Designing a minibinder against Legionellales thioredoxin

The target is thioredoxin from an unclassified Legionellales bacterium: MSKNMTAVNDSNFATEVLQAEVPVLVDFWAEWCGPCKALTPILEDVAALYPNVKFVKLNIDESTSTPAKHGIRAIPTLILFKDGEAKISKTGALTKSQLTSLLDENI

The starting binder is: QRRISLREFLRLVRRHFSSYADDKKRRILNRKVELAERYGKDDENVELEIRGFLDLLRKYFSEDVIEEFERRYLQ

Folding the sequences together gives this model.
């Protein structure tokens, strides 16, 4: 069963991502980004496989400071945070297998 | 069959849609184009990017304006 992704923004990023007690995978996206929208169902499927990982999305149209602080240069970009620190960053669409490998190697 | 780059697409979007926009819509248009210029990828998925951007524009512009752009630049 797919798991819905929680939206975060500049105002709650620290609380929801940096201060989280579990690893957090952040999807930087925008409504105009076709590849971002194609990635969403993959992320929802994978989220169901990793109940101890928090999956969130940040809309770069609505939040400008967090993408700049984390050096986002293109979307989609996924960043895995653990203990308040960025562990790994991947730009571009990923397959389900690439995403599960990324998580398995970094949680 | 004609392949258009994301950069050229966004340039044409700015030119075409500005004439149909009031000041508020023009500001929104310019913001969205700037973000796509900054964060969009011009790779093998460019047609999906273009389609996604046109779908966004349908929130702000009539279908007639969108169809004219498609006829003029994307056929």
């Amino acid at each position: 069963m797919s798991k819905n992704m929680t939206a975060v923004n500049d105002s709650n990023f620290a609380t929801e991502v940096l201060q989280a007690e579990v690893p957090v995978l952040v999807d930087f996206w925008a409504e105009w980004c076709g590849p971002c929208k194609a990635l969403t169902p993959i992320l929802e499927d994978v989220a169901a496989l990793y109940p101890n990982v928090k999956f969130v999305k940040l809309n770069i149209d609505e939040s400008t400071s967090t993408p700049a602080k984390h050096g986002i240069r293109a979307i989609p970009t996924l960043i895995l945070f653990k203990d308040g620190e960025a562990k790994i960053s991947k730009t571009g669409a990923l397959t389900k297998s690439q995403l599960t490998s990324l998580l398995d190697e970094n949680i | 069959q004609r392949r258009i780059s994301l950069r050229e697409f966004l340039r044409l979007v700015r030119r075409h849609f500005s004439s149909y926009a009031d000041d508020k819509k023009r500001r929104i248009l310019n913001r969205k184009v700037e973000l796509a210029e900054r964060y969009g990828k011009d790779d093998e998925n460019v047609e999906l990017e273009i389609r996604g951007f046109l779908d966004l524009l349908r929130k702000y512009f009539s279908e007639d304006v969108i169809e004219e752009f498609e006829r003029r630049y994307l056929q």

All structures and binding effects described here are computed predictions, not measurements.

Is the A36R, Y39E, K41R variant a predicted improvement over the starting binder, which serves as the first template?

Result: No, it's a step backward, with no reliably placed complex. In the template, binder A36 touches target W32 and binder K41 touches target A74. Binder Y39 lies against target W32, I60 and I72 through I75, and makes a backbone hydrogen bond to I75. A charged glutamate probably suits this largely nonpolar patch poorly, but the three mutations cannot be judged separately.

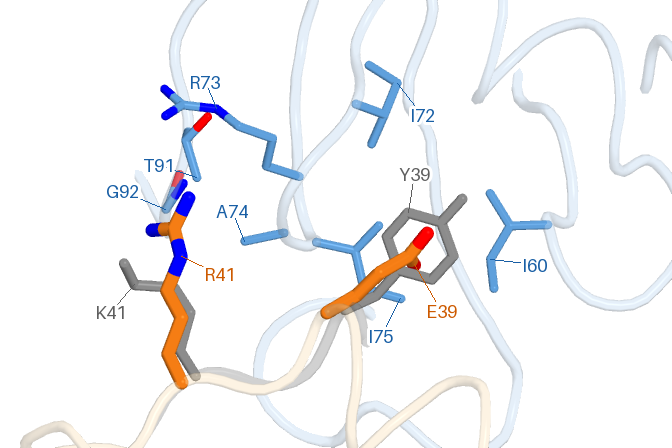
Y39E and K41R overlaid on the template's pose near target I60 and I72 through I75, with old side chains gray, new ones orange and target residues blue. Dashes in these pictures mark polar contacts in a single prediction; the description keeps to bonds found in a majority of the models.

Where does the L56F variant stand relative to the template in predicted binding?

Result: Far ahead. Phenylalanine in the binder's third helix meets the same target residues as leucine, E31 and W32. Binder K32 gains contact with target W32, while binder Y39 loses it. The broad, flat ring probably covers the tryptophan and the nonpolar stem of the glutamate more fully. L56F joins the template.

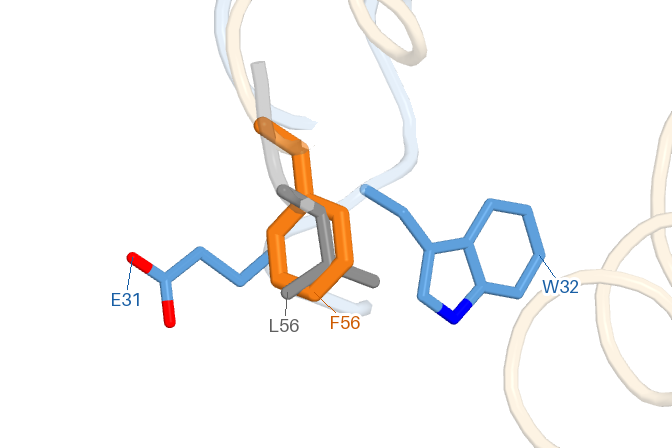
L56F beside target E31 and W32.

Is predicted binding better after L48F, or not?

Result: No, it's worse. Binder L48, also in the third helix, rests against target G34 and P35, whereas phenylalanine reaches only P35. The rigid ring may fit the start of this target helix less closely than leucine does. The template keeps L48.

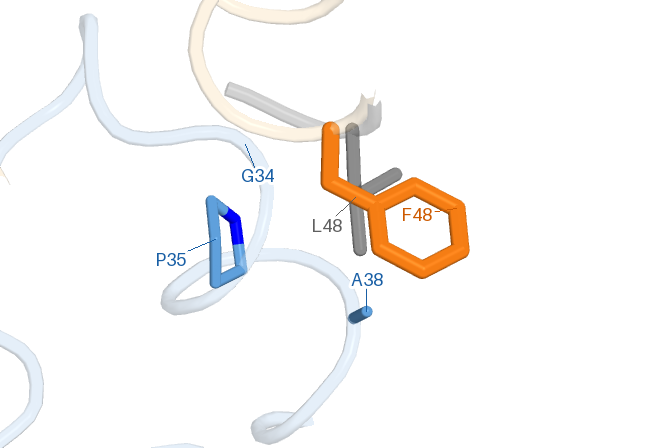
L48F near target G34, P35 and A38.

Is the L48A variant a predicted improvement over the template?

Result: No, it's a large step backward, and the binder's position becomes uncertain. Alanine removes most of the side chain that meets target G34 and P35, which suggests that this template depends on that nonpolar contact.

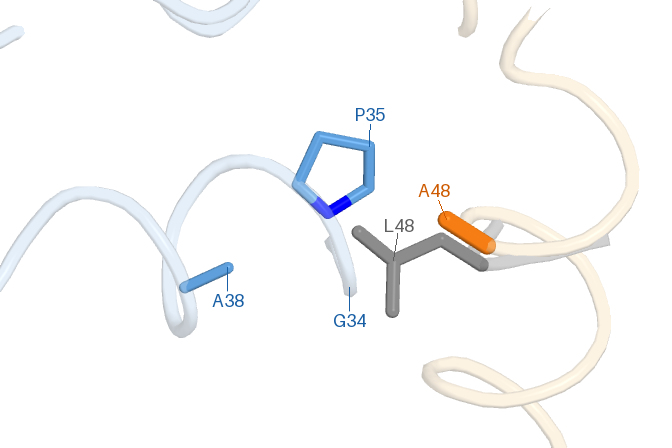
L48A near target G34, P35 and A38.

Where does the K32H, L35S, L48A variant stand against the template in modelled binding?

Result: Ahead. In the binder's second helix, H32 stays against target W32 but gives up the lysine's salt bridge to target D61. Binder S35 trades leucine's contacts with target I60 and D61 for hydrogen bonds to W32 and D61, and still touches W32. Binder A48 reaches only target P35, and binder Y39 regains target W32.

Since L48A alone is so costly, one or both of its companions apparently compensate, perhaps through serine's hydrogen bonds. A mutation's effect can depend on the rest of the interface. All three enter the template.

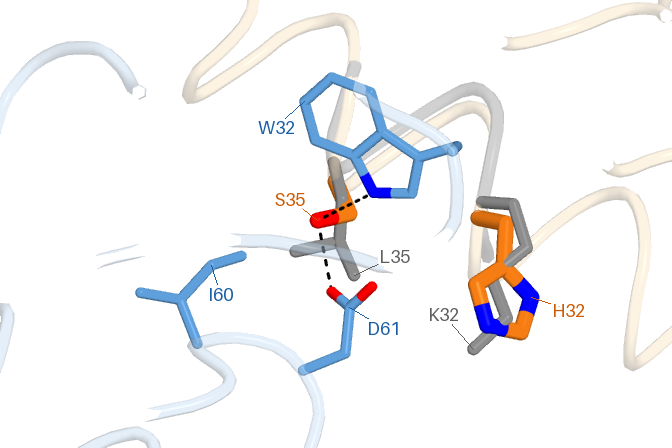
L35S and K32H beside target W32, I60 and D61.

Is predicted binding better after G40A, or not?

Result: Better, yes. Glycine, in the loop after the binder's second helix, only grazes target W32. Alanine's methyl group settles against it, and binder H32 gains contact with target D61. The methyl probably fills a small gap and may also stiffen the loop. G40A is carried forward.

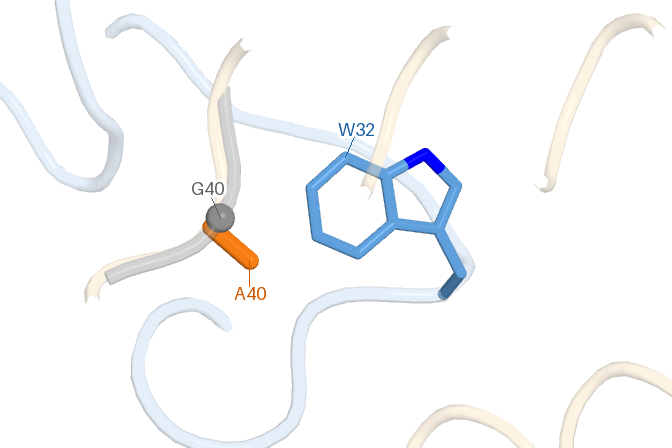
G40A beside target W32.

Is the S18A, E49N, R72E variant a predicted improvement over the template?

Result: No, it's about on par. Binder positions 18 and 72, in the first and fourth helices, make no lasting target contact before or after. Binder N49 keeps the glutamate's contact with target P35 and adds a hydrogen bond to the backbone of target G34. Binder N45 gains target P35, while binder K41 loses a contact with target G92. These small shifts may cancel, and the template is unchanged.

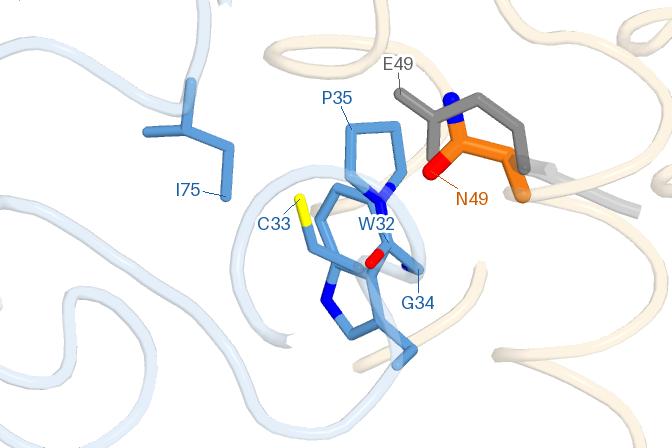
E49N near target W32, C33, G34 and P35.

Where does the S35R, E49Y, F56E variant stand relative to the template in predicted binding?

Result: Behind. Binder R35 replaces serine's hydrogen bonds with a salt bridge to target D61 and a hydrogen bond to the backbone of target I60. Binder Y49 keeps target P35, reaches W32 and hydrogen bonds to the I75 backbone. However, binder E56 replaces an aromatic ring with a negative charge close to target E31, and binder H32 and K41 lose target D61 and G92, respectively. Repulsion and the missing ring plausibly outweigh the new bonds, though no mutation is isolated here.

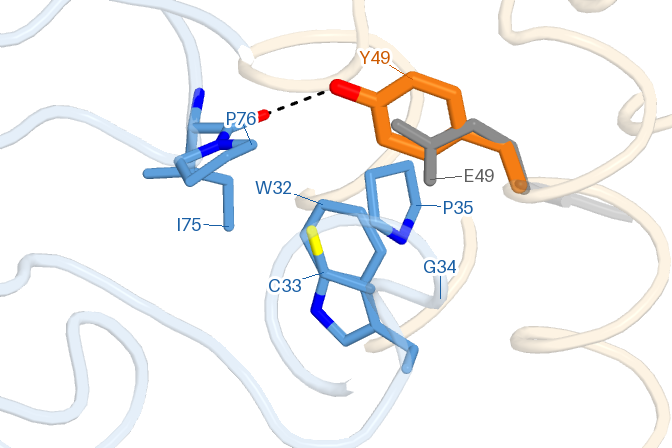
E49Y near target W32, P35 and I75.

Is modelled binding better after F56V, or not?

Result: No, it's much worse. Valine still touches target E31 and W32, but binder H32 loses target D61. As with leucine at this position, reaching the same neighbours is not enough, probably because a smaller aliphatic group covers them less well than the ring.

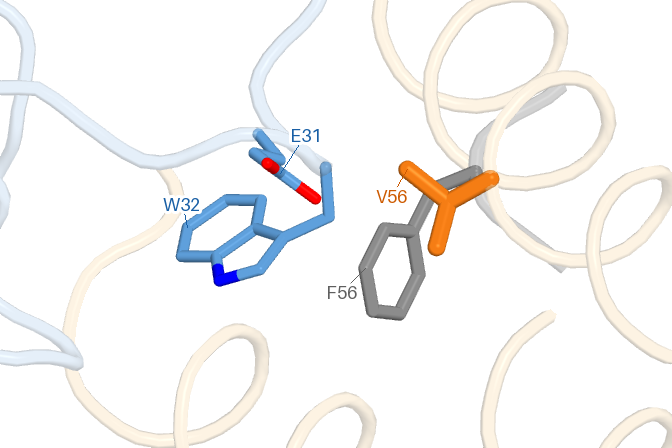
F56V beside target E31 and W32.

Is the F53V variant a predicted improvement over the template?

Result: No, it's a large step backward. Binder F53, in the third helix, lies against target W32 and shares a backbone hydrogen bond with it. Valine keeps both interactions, so the contacts alone do not explain the drop. Less surface against the tryptophan, or valine's weaker preference for helices, could contribute.

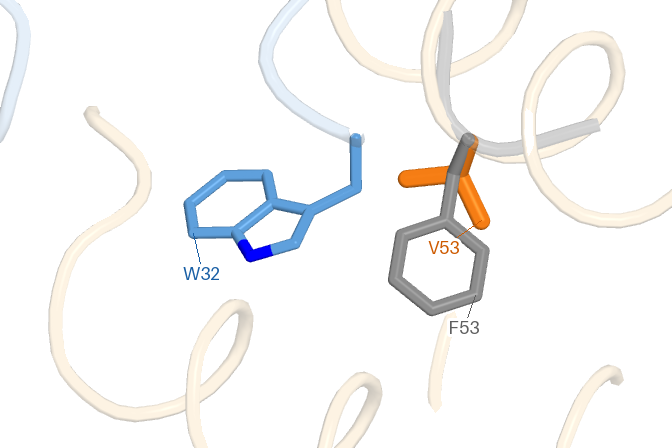
F53V beside target W32.

Where does the Y39V, A40I, F53W variant stand against the template in computed binding?

Result: Far behind, without a dependable binding arrangement. All three original binder residues touch target W32. Valine likely cannot span the patch that tyrosine covers, while isoleucine and tryptophan may crowd spaces suited to smaller groups. Any of these could be responsible.

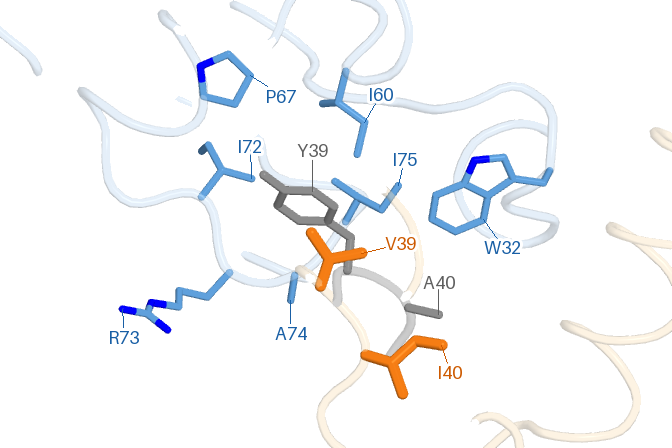
Y39V and A40I near target W32, I60 and I72 through I75.

Is predicted binding better after S35M, or not?

Result: No, it's far worse. Methionine touches target W32, I60 and D61, as the original leucine does, but forfeits serine's hydrogen bonds. Binder H32 also loses target D61, and binder Y39 loses target W32. This suggests that a small hydroxyl suits the spot, satisfying polar partners while letting its neighbours approach.

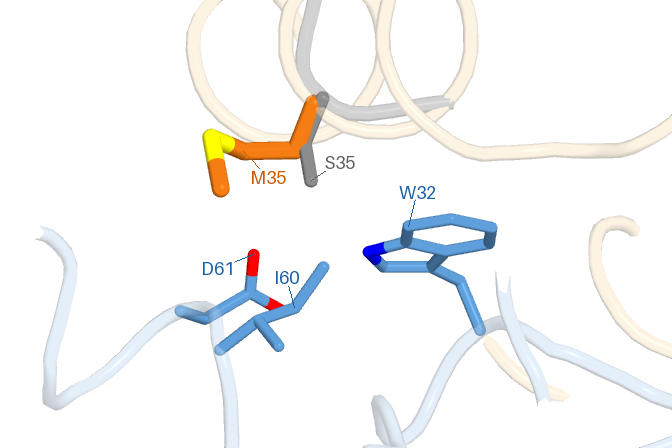
S35M beside target W32, I60 and D61.

Is E49N on its own a predicted improvement over the template?

Result: No, it's roughly on par. Asparagine touches target P35 as glutamate does, this time without a hydrogen bond to target G34. Again binder N45 gains target P35 and binder K41 loses target G92. The negative charge at binder position 49 seems dispensable, but removing it brings no clear benefit, so E49 stays.

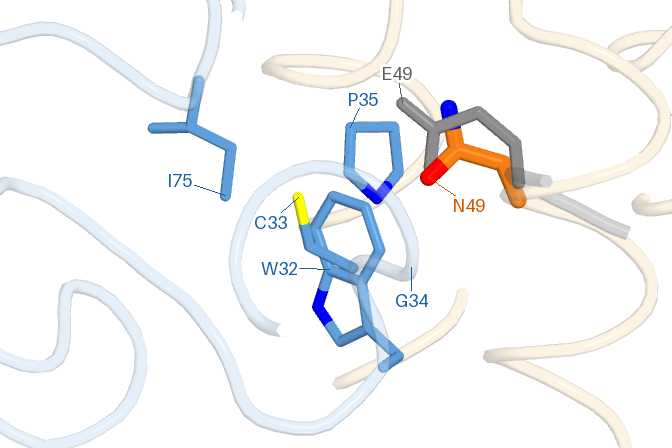
E49N near target W32, C33, G34 and P35.

Where does the Y39D variant stand relative to the template in predicted binding?

Result: Far behind, and the binder finds no convincing position. This single mutation shows how much depends on binder Y39. Short, charged aspartate probably cannot replace the ring across target W32, I60 and I72 through I75, and it would be costly to bury there.

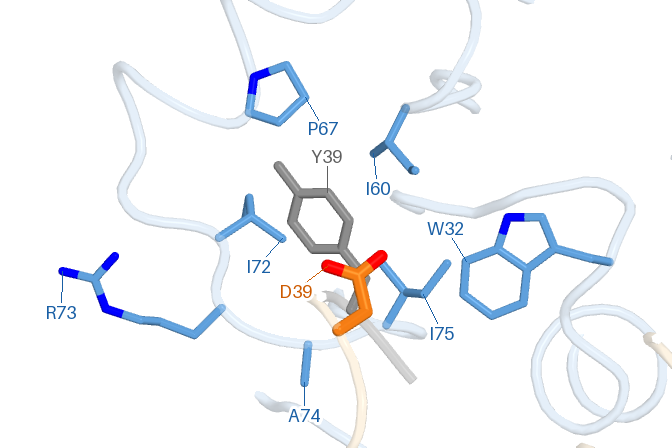
Y39D overlaid on the template's pose near target W32, I60 and I72 through I75.

Is predicted binding better after H32F, Y39I and F56M, or not?

Result: No, it's much worse, and the complex is too uncertain to assign contacts. The variant removes a polar ring beside target D61, the tyrosine reaching toward target I75, and the phenylalanine beside target E31 and W32. All the replacements are hydrophobic, so nonpolar character alone seems insufficient, though their individual effects are unknown.

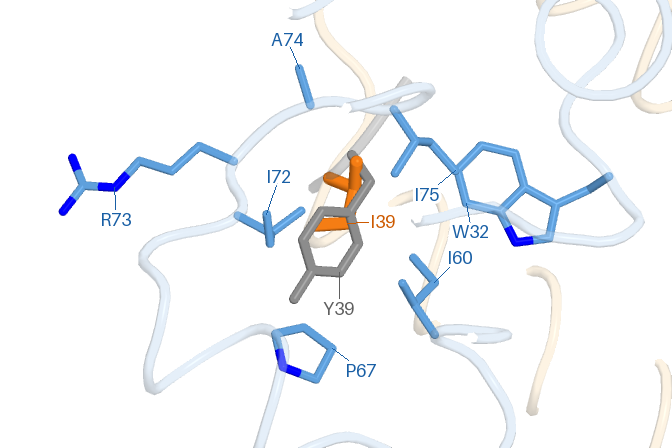
Y39I near target W32, I60 and I72 through I75.

Is the H32Y, S35K, F56Y variant a predicted improvement over the template?

Result: No, it's a large step backward, with no trustworthy placement. Each mutation enlarges a binder side chain bordering target W32. Lysine could in principle pair with target D61, but it removes serine's compact hydroxyl. Crowding is a plausible cause, although it cannot be pinned on one position.

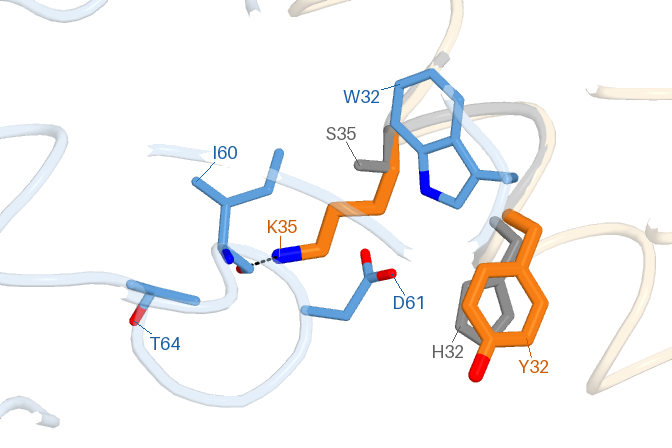
S35K and H32Y near target W32, I60 and D61.

Where does the Y39R, F53V, F56M variant stand against the template in modelled binding?

Result: Far behind, again without a settled arrangement. Three aromatic binder side chains that touch target W32 disappear together. F53V is already very costly alone, so the result says little about arginine or methionine individually.

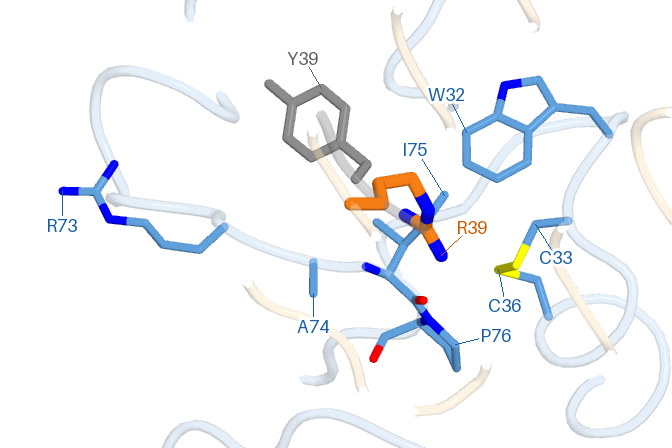
Y39R overlaid on the template's pose near target W32, C33 and R73 through P76.

The best design overall carries K32H, L35S, G40A, L48A and L56F. It is predicted to bind far better than the starting binder, with a confidently modelled interface: QRRISLREFLRLVRRHFSSYADDKKRRILNRHVESAERYAKDDENVEAEIRGFLDFLRKYFSEDVIEEFERRYLQ

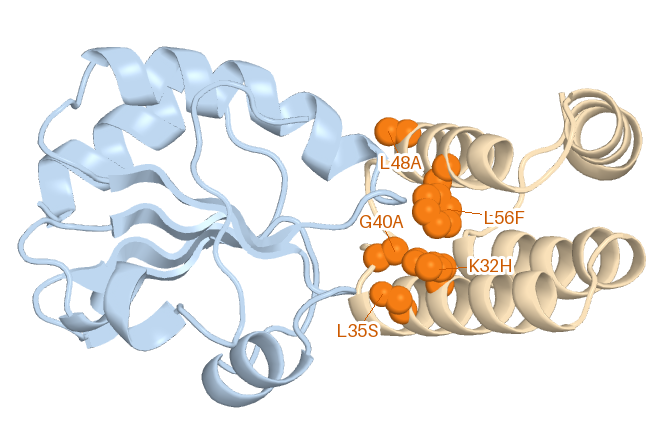
The whole final complex, with the target pale blue, the binder pale orange and side chains that differ from the start as orange spheres.

The predictions favor a binder that surrounds target W32 with aromatic rings and small side chains. Binder Y39 extends from that tryptophan to target I60 and I72 through I75, F53 lies against it, and F56 covers both it and target E31. Backbone hydrogen bonds join binder Y39 to target I75 and binder F53 to target W32. Among the rings, the favored residues are small: alanine at binder position 40, alongside the original A36, and serine at 35, which hydrogen bonds to target W32 and D61.

Around this core, binder H32 touches target W32 and D61, binder R31 hydrogen bonds to the D61 backbone, binder K41 meets target A74 and G92, and binder K59 forms a salt bridge with target E31. Binder A48 and E49 touch target P35. Position 49 accepts asparagine equally well, but alanine at 48 is supported only in combination with H32 and S35.

The predictions argue against replacing the rings at binder positions 39, 53 and 56 with smaller or charged groups, against a long side chain at 35 and against phenylalanine at 48. They also suggest, less directly, keeping negative charge away from target E31. Extra hydrogen bonds or salt bridges do not by themselves improve predicted binding, and a close fit around target W32 appears to matter most.